Interviewer: A loop tyrosine stands out in this site, met by several antibody side chains at once. The target is a glutaredoxin domain-containing protein from Armatimonadota, and the binder is an antibody Fv.

Target: MASRITLYGKPNHPDVKRLKREMKVMYVEYDVRDPAEDARARQRLADELGAVPAVPIVEVKRADGDGSVFLVNPDEPTLRQSLYSEDILSITAYWV

Starting Fv: VH: EVQLVQSGAEVKKPGASVKVSCKASGYTFILYLMHWVRQAPGQGLEWMGRIQPYNGNTNYAQKFQGRVTMTRDTSISTAYMELSRLRSDDTAVYYCARELGDYWGQGTLVTVSS VL: QSVLTQPPSVSEAPRQRVTISCSGSSSNIGSKDAHWYQQLPGKAPKLLIYYNDFRAAGVSDRFSGSKSGTSASLAISGLQSEDEADYYCAAIDNSLREFVFGGGTKLTVL

Modelled complex:
């Protein structure tokens, strides 16, 4: 039951807090990983992005099966658009 | 600055229908849920349903299933709520609200009287 | 006859603290989170608290929320006359598959 969304970042980073609030409003499930304390998360970001950015990253598993989209500190419209494009908001956020 | 502007007050007879509009501005309309909430005079808030403007999908409260229709026109960033077979206890202020209610329309009074 | 039960009214003196309860069940507050709305006389509702204890933008830190078991609570400290309003809790109910509001609580500041 792993979430299709993973938020990478330090818990106290202002943008991590913002992204958490935005995803809570959307009623989407997500996992959180801190690259400073999670070597596998750090390695995944280095492999996929060529670096481990100081800003938060949102990984969204693609709707069509394999692979993910990696969003670098997205603003709310960008995050929402990605979640619609990958059939997350169109399906899960609308239990209301 | 986000705004939700609703259509004006309506007076209806029992058995008629009413369609209330909610025009959104200041944000990307299709990316945010739109709820409809009503409030009878002196009473509490009552959730009627919501629409996902991205694709038009809806979820209606069971109480209104069969009488309510929620639609949208994405070209003019406008959501609609239509309530049919009106009766006097449908007299209420009808609100649109975005997401968890971070923004609300000003409300539309619908009066149903014989 | 909401699945979320609030006292119909509460009152308290200025500068004091009041709490407003919201009693739900395992199908709503017990498994989901609670939200709180303020409605001033003649106005549209306003989001105060979402996801139990997050304050909405622009909301004073005199307002706080909490959840325990199947119940939620809104606390208002330093009561002022402008806090006189109706207050509603709300949550998603998994059994109904609906968003539901509590019956509302009228706060009077005496």
């Amino acid at each position: 039951m792993a979430s299709r969304i993973t938020l990478y970042g330090k818990p106290n980073h202002p943008d991590v807090k913002r992204l958490k609030r935005e995803m809570k409003v959307m009623y989407v499930e997500y996992d959180v990983r801190d690259p400073a304390e999670d070597a596998r998360a750090r390695q995944r970001l280095a492999d996929e992005l060529g670096a481990v950015p100081a800003v938060p990253i949102v990984e969204v598993k693609r709707a069509d099966g394999d692979g993910s989209v990696f969003l670098v500190n997205p603003d709310e419209p960008t995050l929402r658009q990605s979640l619609y494009s990958e059939d997350i908001l169109s399906i899960t956020a609308y239990w209301v | 600055e986000v705004q939700l502007v609703q259509s004006g007050a309506e007076v209806k007879k029992p058995g008629a229908s009413v369609k209330v509009s909610c025009k959104a501005s200041g944000y990307t309309f299709i990316l945010y849920l739109m709820h409809w909430v009503r409030q009878a005079p002196g009473q509490g808030l009552e959730w009627m349903g919501r629409i996902q403007p991205y694709n038009g999908n809806t979820n209606y409260a069971q109480k209104f299933q069969g009488r309510v229709t929620m639609t949208r026109d994405t070209s003019i960033s406008t959501a609609y709520m239509e309530l049919s077979r009106l009766r006097s206890d449908d007299t209420a202020v009808y609100y649109c609200a975005r997401e968890l209610g971070d923004y609300w329309g000003q409300g539309t009074l619908v009066t149903v009287s014989s | 006859q909401s699945v979320l039960t609030q006292p119909p009214s509460v009152s308290e003196a200025p500068r004091q603290r009041v709490t407003i309860s919201c009693s739900g069940s395992s199908s709503n507050i017990g498994s989901k989170d609670a939200h709180w709305y303020q409605q001033l006389p003649g106005k549209a509702p306003k989001l105060l608290i979402y996801y139990n204890d997050f304050r909405a933008a622009g909301v004073s830190d005199r307002f706080s929320g909490s959840k325990s078991g199947t119940s939620a609570s809104l606390a208002i400290s330093g009561l002022q006359s402008e806090d006189e309003a109706d207050y509603y809790c709300a949550a998603i109910d998994n059994s109904l598959r609906e968003f539901v509001f509590g019956g509302g609580t009228k706060l009077t500041v005496l």

How should I read the comparisons?

Designer: Every structure and outcome here comes from computational prediction, with no measurement behind it. That tyrosine is the target's Y27. Binder residues carry HC or LC, for heavy or light chain, numbered sequentially along each chain; residues without a prefix belong to the target. Each mutant is built on and compared with the reference, the best design so far.

Interviewer: Does HC Y32F with HC N59D help or hurt?

Designer: Neither, in the prediction, so the reference stays. HC F32 still rests against E76 and R80, suggesting the hydroxyl is dispensable. HC D59 trades a hydrogen bond to the V96 backbone for contact with W95.

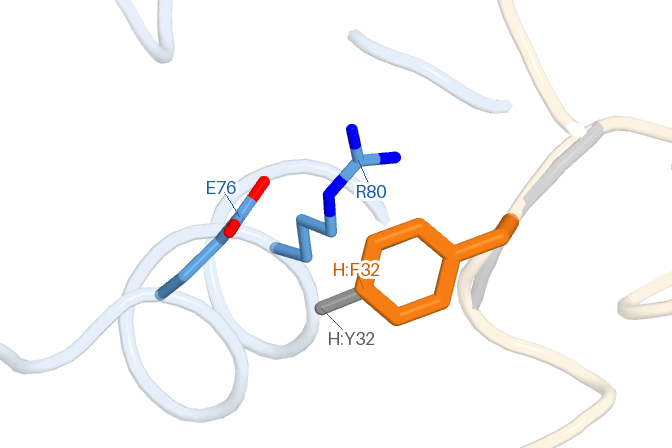
HC Y32F beside E76 and R80, with the old side chain gray, the new one orange and target residues blue. In every panel, a dashed line is a polar contact in that particular model; some don't hold up in repeat predictions, and the text doesn't count them.

Interviewer: Is HC L33D with HC Q52E an upgrade?

Designer: No, a predicted downgrade. HC D33 gives up packing against Y94 and hydrogen-bonds to Y84, while HC E52 bonds to the backbone of I91 instead of L89. The new bonds may not repay the lost hydrophobic contact.

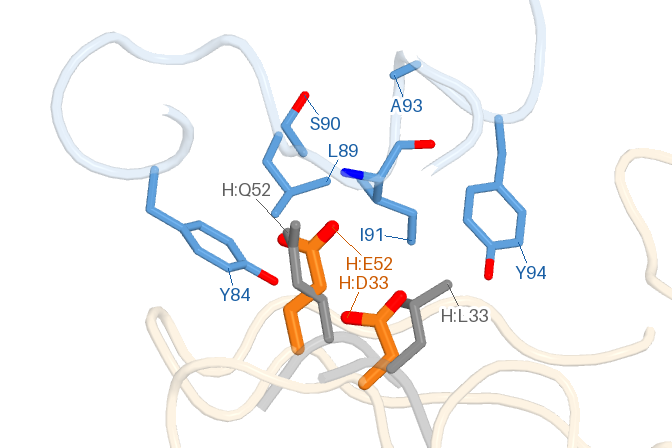
HC Q52E and HC L33D near Y84, L89, I91 and Y94.

Interviewer: Does HC E99W with LC Y50L favour or disfavour binding?

Designer: It disfavours predicted binding. The tryptophan reaches V25, M26 and W95 but sacrifices the salt bridge to R80, plausibly the main cost. LC L50 keeps the contact with V25.

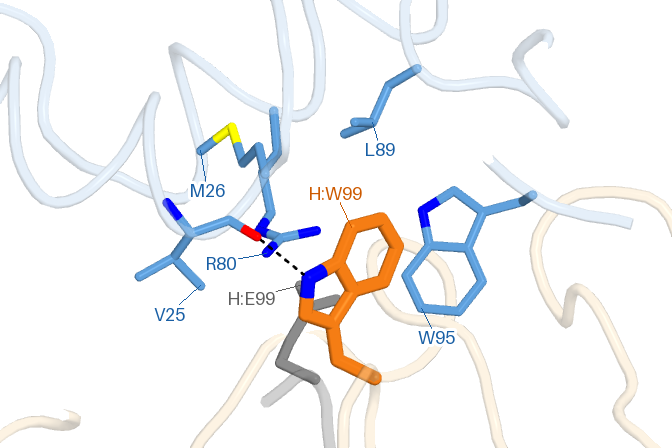
HC E99W among V25, M26, R80 and W95.

Interviewer: Can HC L31F with LC K32N out-bind the reference?

Designer: No, it is predicted to fall short. HC L31 nestles against P77, R80, Q81 and Y84 along a helix; phenylalanine loses P77, perhaps fitting that surface less well. LC K32 only grazes Y27, and the asparagine finds no lasting partner.

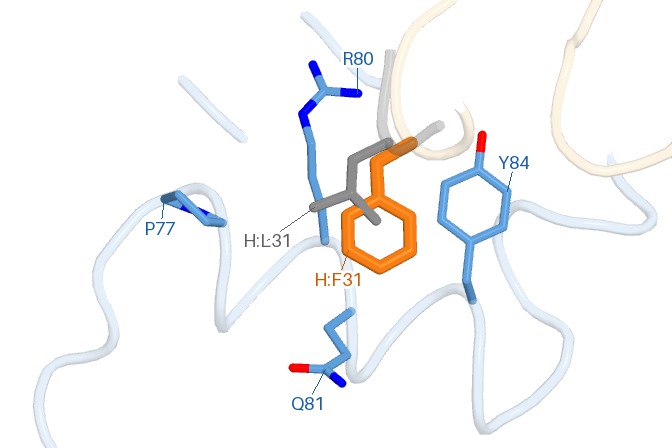
HC L31F against P77, R80, Q81 and Y84.

Interviewer: I need a binder at least as good as the reference. Does LC F54L with LC I92L clear that bar?

Designer: Yes, the prediction has it surpassing the reference, and both mutations carry forward. In CDR-L3, LC L92 keeps Y27 and exchanges V96 for Y94 and W95, so leucine's shape may suit these aromatics. LC L54 largely withdraws from K24. Either mutation could contribute.

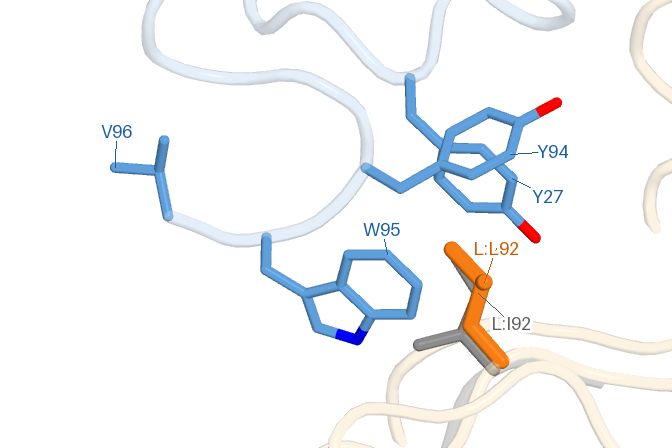
LC I92L among Y27, Y94, W95 and V96.

Interviewer: Does LC L54I with LC L92R help or hurt?

Designer: It hurts modelled binding. LC I54 stays at the fringe, near R21 and K24. LC R92 retains Y27 and W95 but loses Y94, and its charge probably sits poorly in this hydrophobic patch.

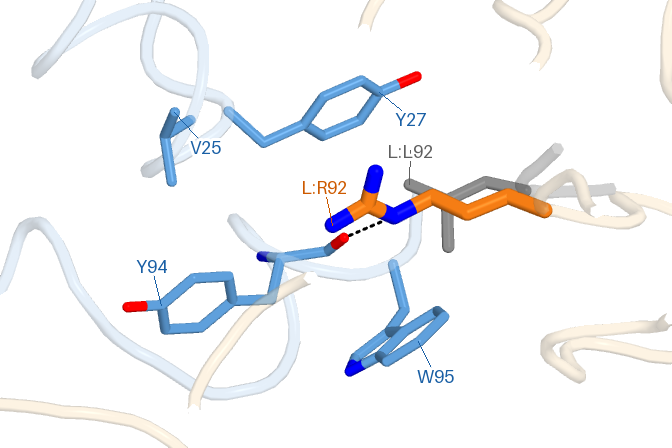
LC L92R beside Y27, Y94 and W95.

Interviewer: Is LC D33S with LC Y51D an upgrade?

Designer: No, more of a predicted sidegrade, so neither is kept. LC D51 forms a salt bridge with K24, perhaps offsetting the loss of the tyrosine's bond to the K24 backbone and its packing against Y27. LC S33, like the aspartate, merely brushes Y27.

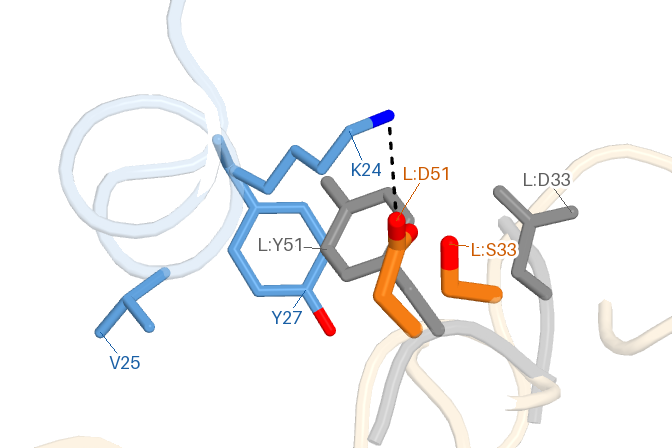
LC Y51D and LC D33S near K24, V25 and Y27.

Interviewer: Does HC Y54K with LC Y50K favour or disfavour binding?

Designer: It strongly disfavours predicted binding. HC Y54 normally hydrogen-bonds to Q81 and leans on Y84, while LC Y50 covers V25. The mutant cannot be placed reliably on the target, so what the lysines do is unclear.

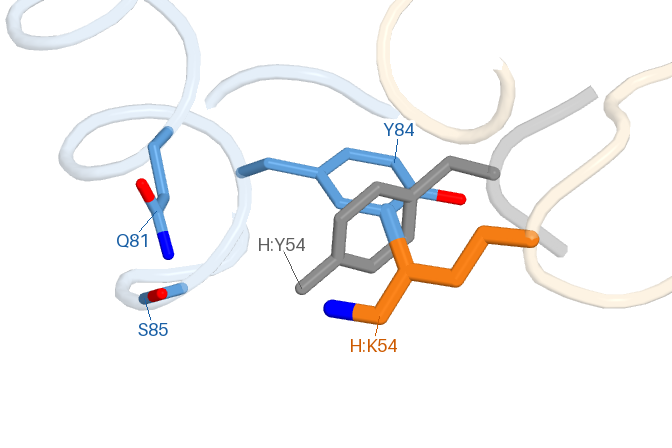
HC Y54K near Q81, Y84 and S85.

Interviewer: Can HC N59Y with LC R97T out-bind the reference?

Designer: No, it falls short in the prediction. Both original residues only skim W95. HC Y59 makes no stable contact, and LC T97 picks up V96. Those changes explain little, though HC E99 and HC L100 also lose V25.

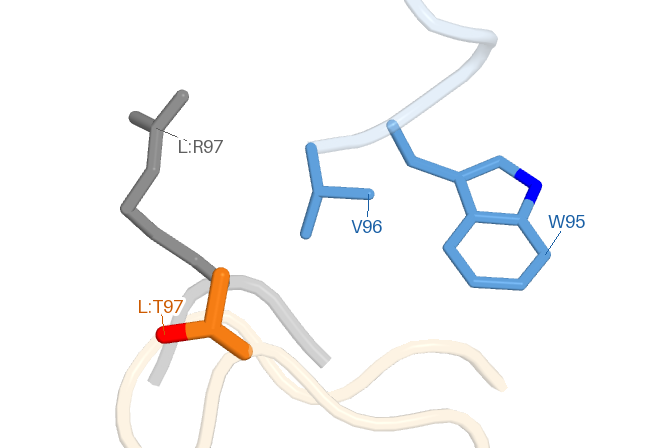
LC R97T beside W95 and V96.

Interviewer: Is LC L92A with LC N94Y at least as good as the reference?

Designer: No, its computed binding misses that bar. Alanine seems too short to replace leucine against Y27, Y94 and W95, and LC H35 loses its hydrogen bond to Y27. LC Y94 gives up the asparagine's faint contact with W95.

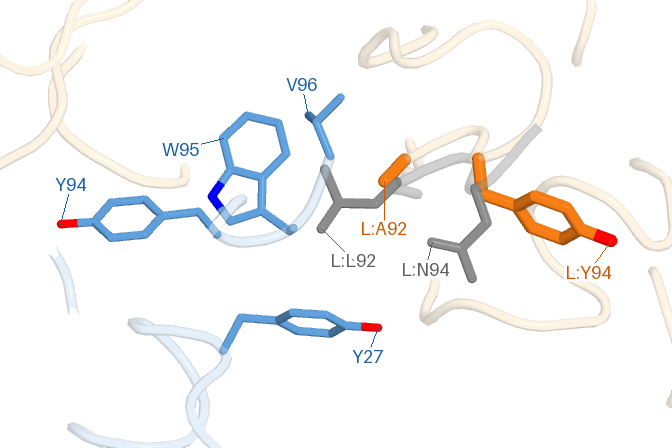
LC L92A and LC N94Y near the target's Y27, Y94, W95 and V96.

Interviewer: Does HC L33I with HC Y54N help or hurt?

Designer: It hurts predicted binding badly. HC I33 meets I91 instead of Y94, while HC N54 loses the Q81 hydrogen bond and most contact with Y84. Leucine's shape and tyrosine's reach may both matter.

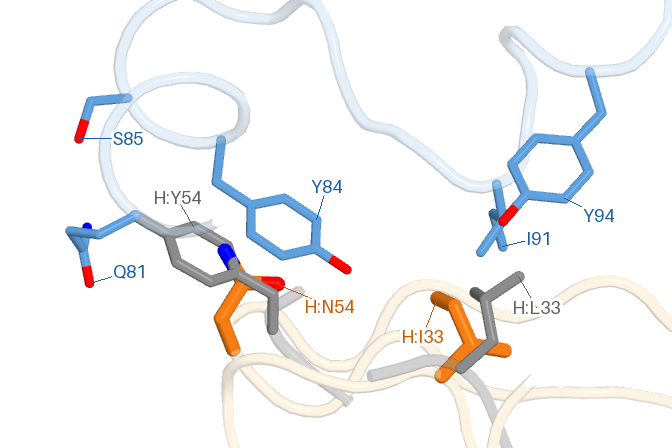
HC Y54N and HC L33I near Q81, Y84, I91 and Y94.

Interviewer: Is HC L31R with HC L100Y an upgrade?

Designer: No, a steep predicted downgrade. The leucines normally meet the helix around R80 and, for HC L100, V25. Arginine might repel R80 and tyrosine might crowd the interface, but without a trustworthy binding geometry that is conjecture.

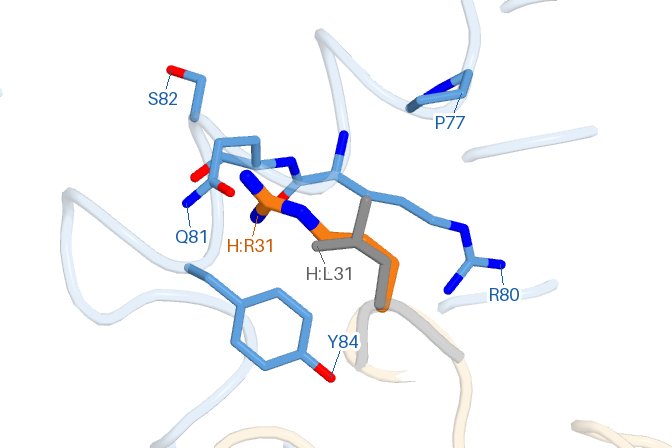
HC L31R laid onto the reference's pose, near P77, R80, Q81 and Y84.

Interviewer: Does HC Y32R with HC L33M favour or disfavour binding?

Designer: It heavily disfavours modelled binding. HC R32 turns the contact with E76 into a salt bridge, but puts positive charge beside R80, which may outweigh that attraction. HC M33 also abandons Y94 for I91 and W95.

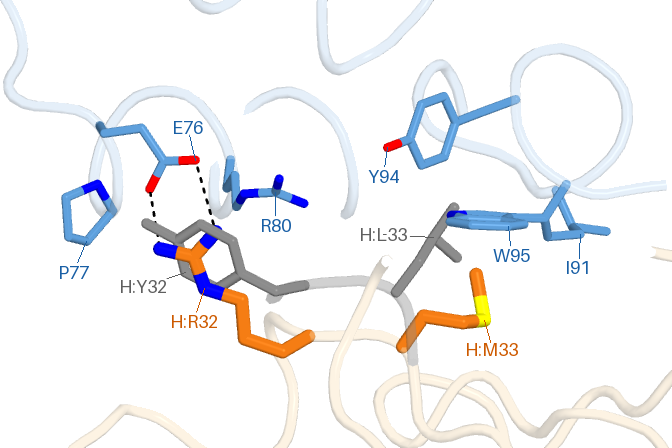
HC Y32R and HC L33M near E76, R80, I91, Y94 and W95.

Interviewer: Can HC Y32K with HC R50K out-bind the reference?

Designer: No, it is predicted to fall far short. HC K32 likewise pairs with E76 while sitting close to R80, strengthening the case for repulsion. HC K50 exchanges a glancing contact with W95 for packing against V96, and could share the blame.

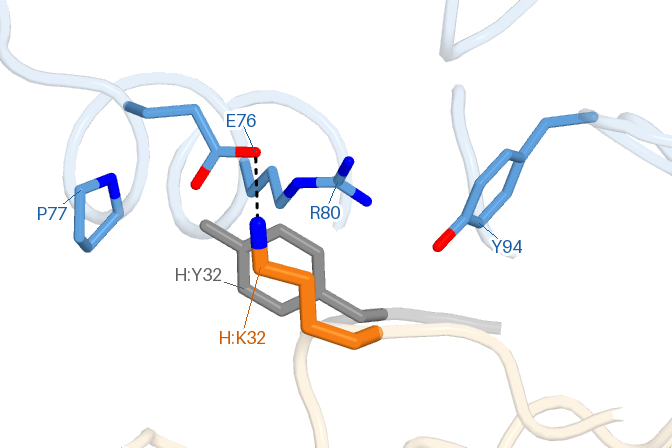
HC Y32K beside E76, P77 and R80.

Interviewer: Does HC Q52N with LC Y50M at least match the reference?

Designer: No, predicted binding is far weaker. The shorter HC N52 bonds to Y84 instead of the L89 backbone, possibly for lack of reach. LC M50 still touches V25, but HC E99 and HC L100 no longer do.

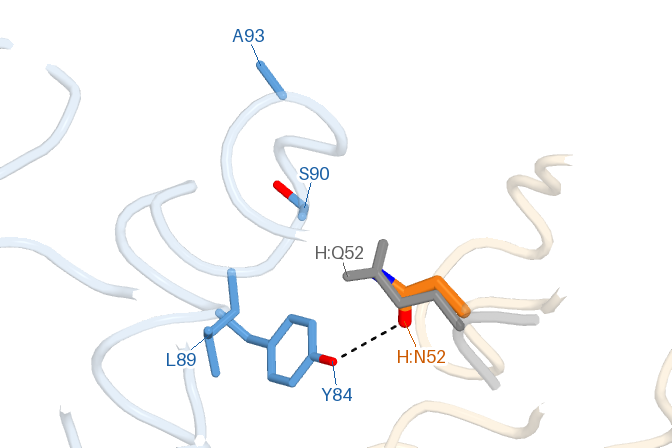
HC Q52N near Y84, L89 and S90.

Interviewer: Does HC Q52F with LC K32W help or hurt?

Designer: It hurts greatly in the prediction. HC F52 lies against Y84 and L89, but its ring cannot make the glutamine's hydrogen bond. LC W32 touches Y27 and I91, yet loses the backbone hydrogen bond that LC K32 makes to Y27 in this reference. Extra bulk apparently cannot replace those bonds.

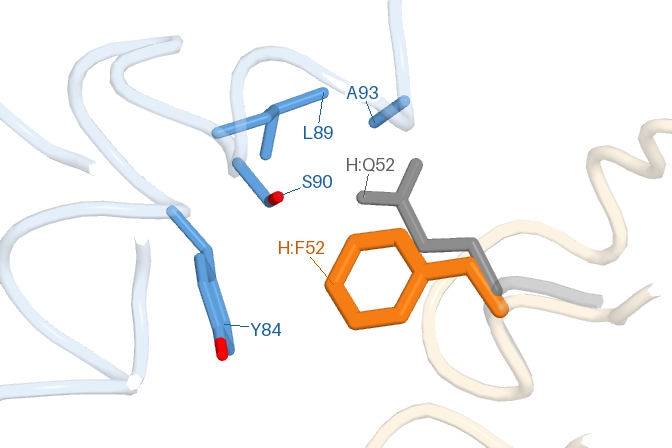
HC Q52F near Y84, L89 and S90.

Interviewer: Is HC L31S with HC Q52S an upgrade?

Designer: No, a severe predicted downgrade. Serines are probably too small to cover the helix from P77 to Y84 or reach the L89 backbone, though no dependable complex emerges to confirm that.

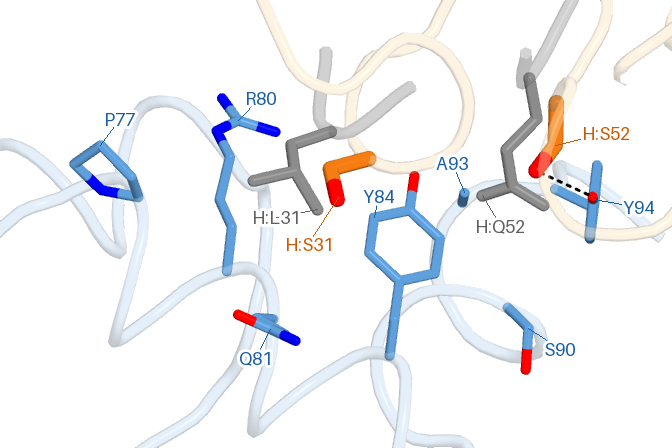
HC L31S and HC Q52S near P77, R80, Y84 and S90.

Interviewer: Does LC Y50E with LC Y51R favour or disfavour binding?

Designer: It favours predicted binding, and both mutations are kept. LC E50, in the framework, retains V25 and adds a salt bridge to R21. LC R51 preserves the bond to the K24 backbone and the packing against K24 and Y27. In CDR-H3, HC E99 gains a hydrogen bond to Y94 and HC L100 gains Y27, both leaving V25. The new salt bridge is a plausible cause, but neither mutation appears alone.

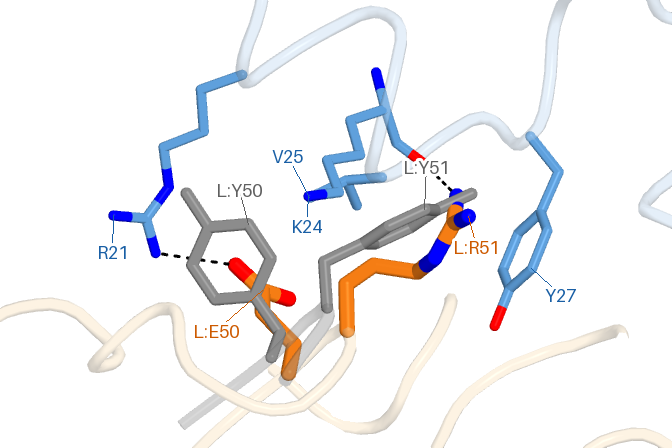
LC Y51R and LC Y50E beside R21, K24, V25 and Y27.

Interviewer: Which design comes out best overall?

Designer: The one carrying LC Y50E, LC Y51R, LC F54L and LC I92L. It is predicted to bind far better than the start, with a confidently modelled interface.

Final Fv: VH: EVQLVQSGAEVKKPGASVKVSCKASGYTFILYLMHWVRQAPGQGLEWMGRIQPYNGNTNYAQKFQGRVTMTRDTSISTAYMELSRLRSDDTAVYYCARELGDYWGQGTLVTVSS VL: QSVLTQPPSVSEAPRQRVTISCSGSSSNIGSKDAHWYQQLPGKAPKLLIERNDLRAAGVSDRFSGSKSGTSASLAISGLQSEDEADYYCAALDNSLREFVFGGGTKLTVL

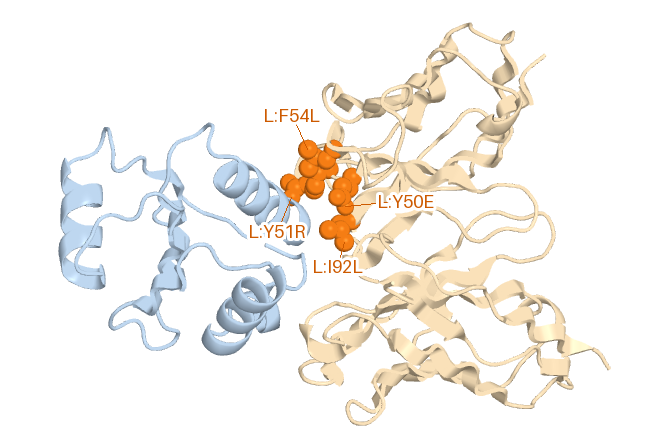
The final complex, with the target pale blue, the binder pale orange and side chains that differ from the start as orange spheres.

Interviewer: What does this target want from a binder?

Designer: Along the helix bearing R80, the predictions favour leucine at HC 31, an uncharged aromatic at HC 32, tyrosine at HC 54 for Q81 and Y84, and glutamate at HC 99 for the salt bridge. Glutamine at HC 52 reaches the L89 backbone.

Around Y27, Y94 and W95, they favour leucines at HC 33, HC 100 and LC 92, with LC H35 and the LC K32 backbone hydrogen-bonding to Y27. Near R21 and K24, they favour glutamate at LC 50 together with arginine at LC 51.

They argue against positive charge beside R80, alanine or arginine at LC 92, and trading established polar bonds for bulk. Since the mutations come in pairs, each preference at a single position remains an inference.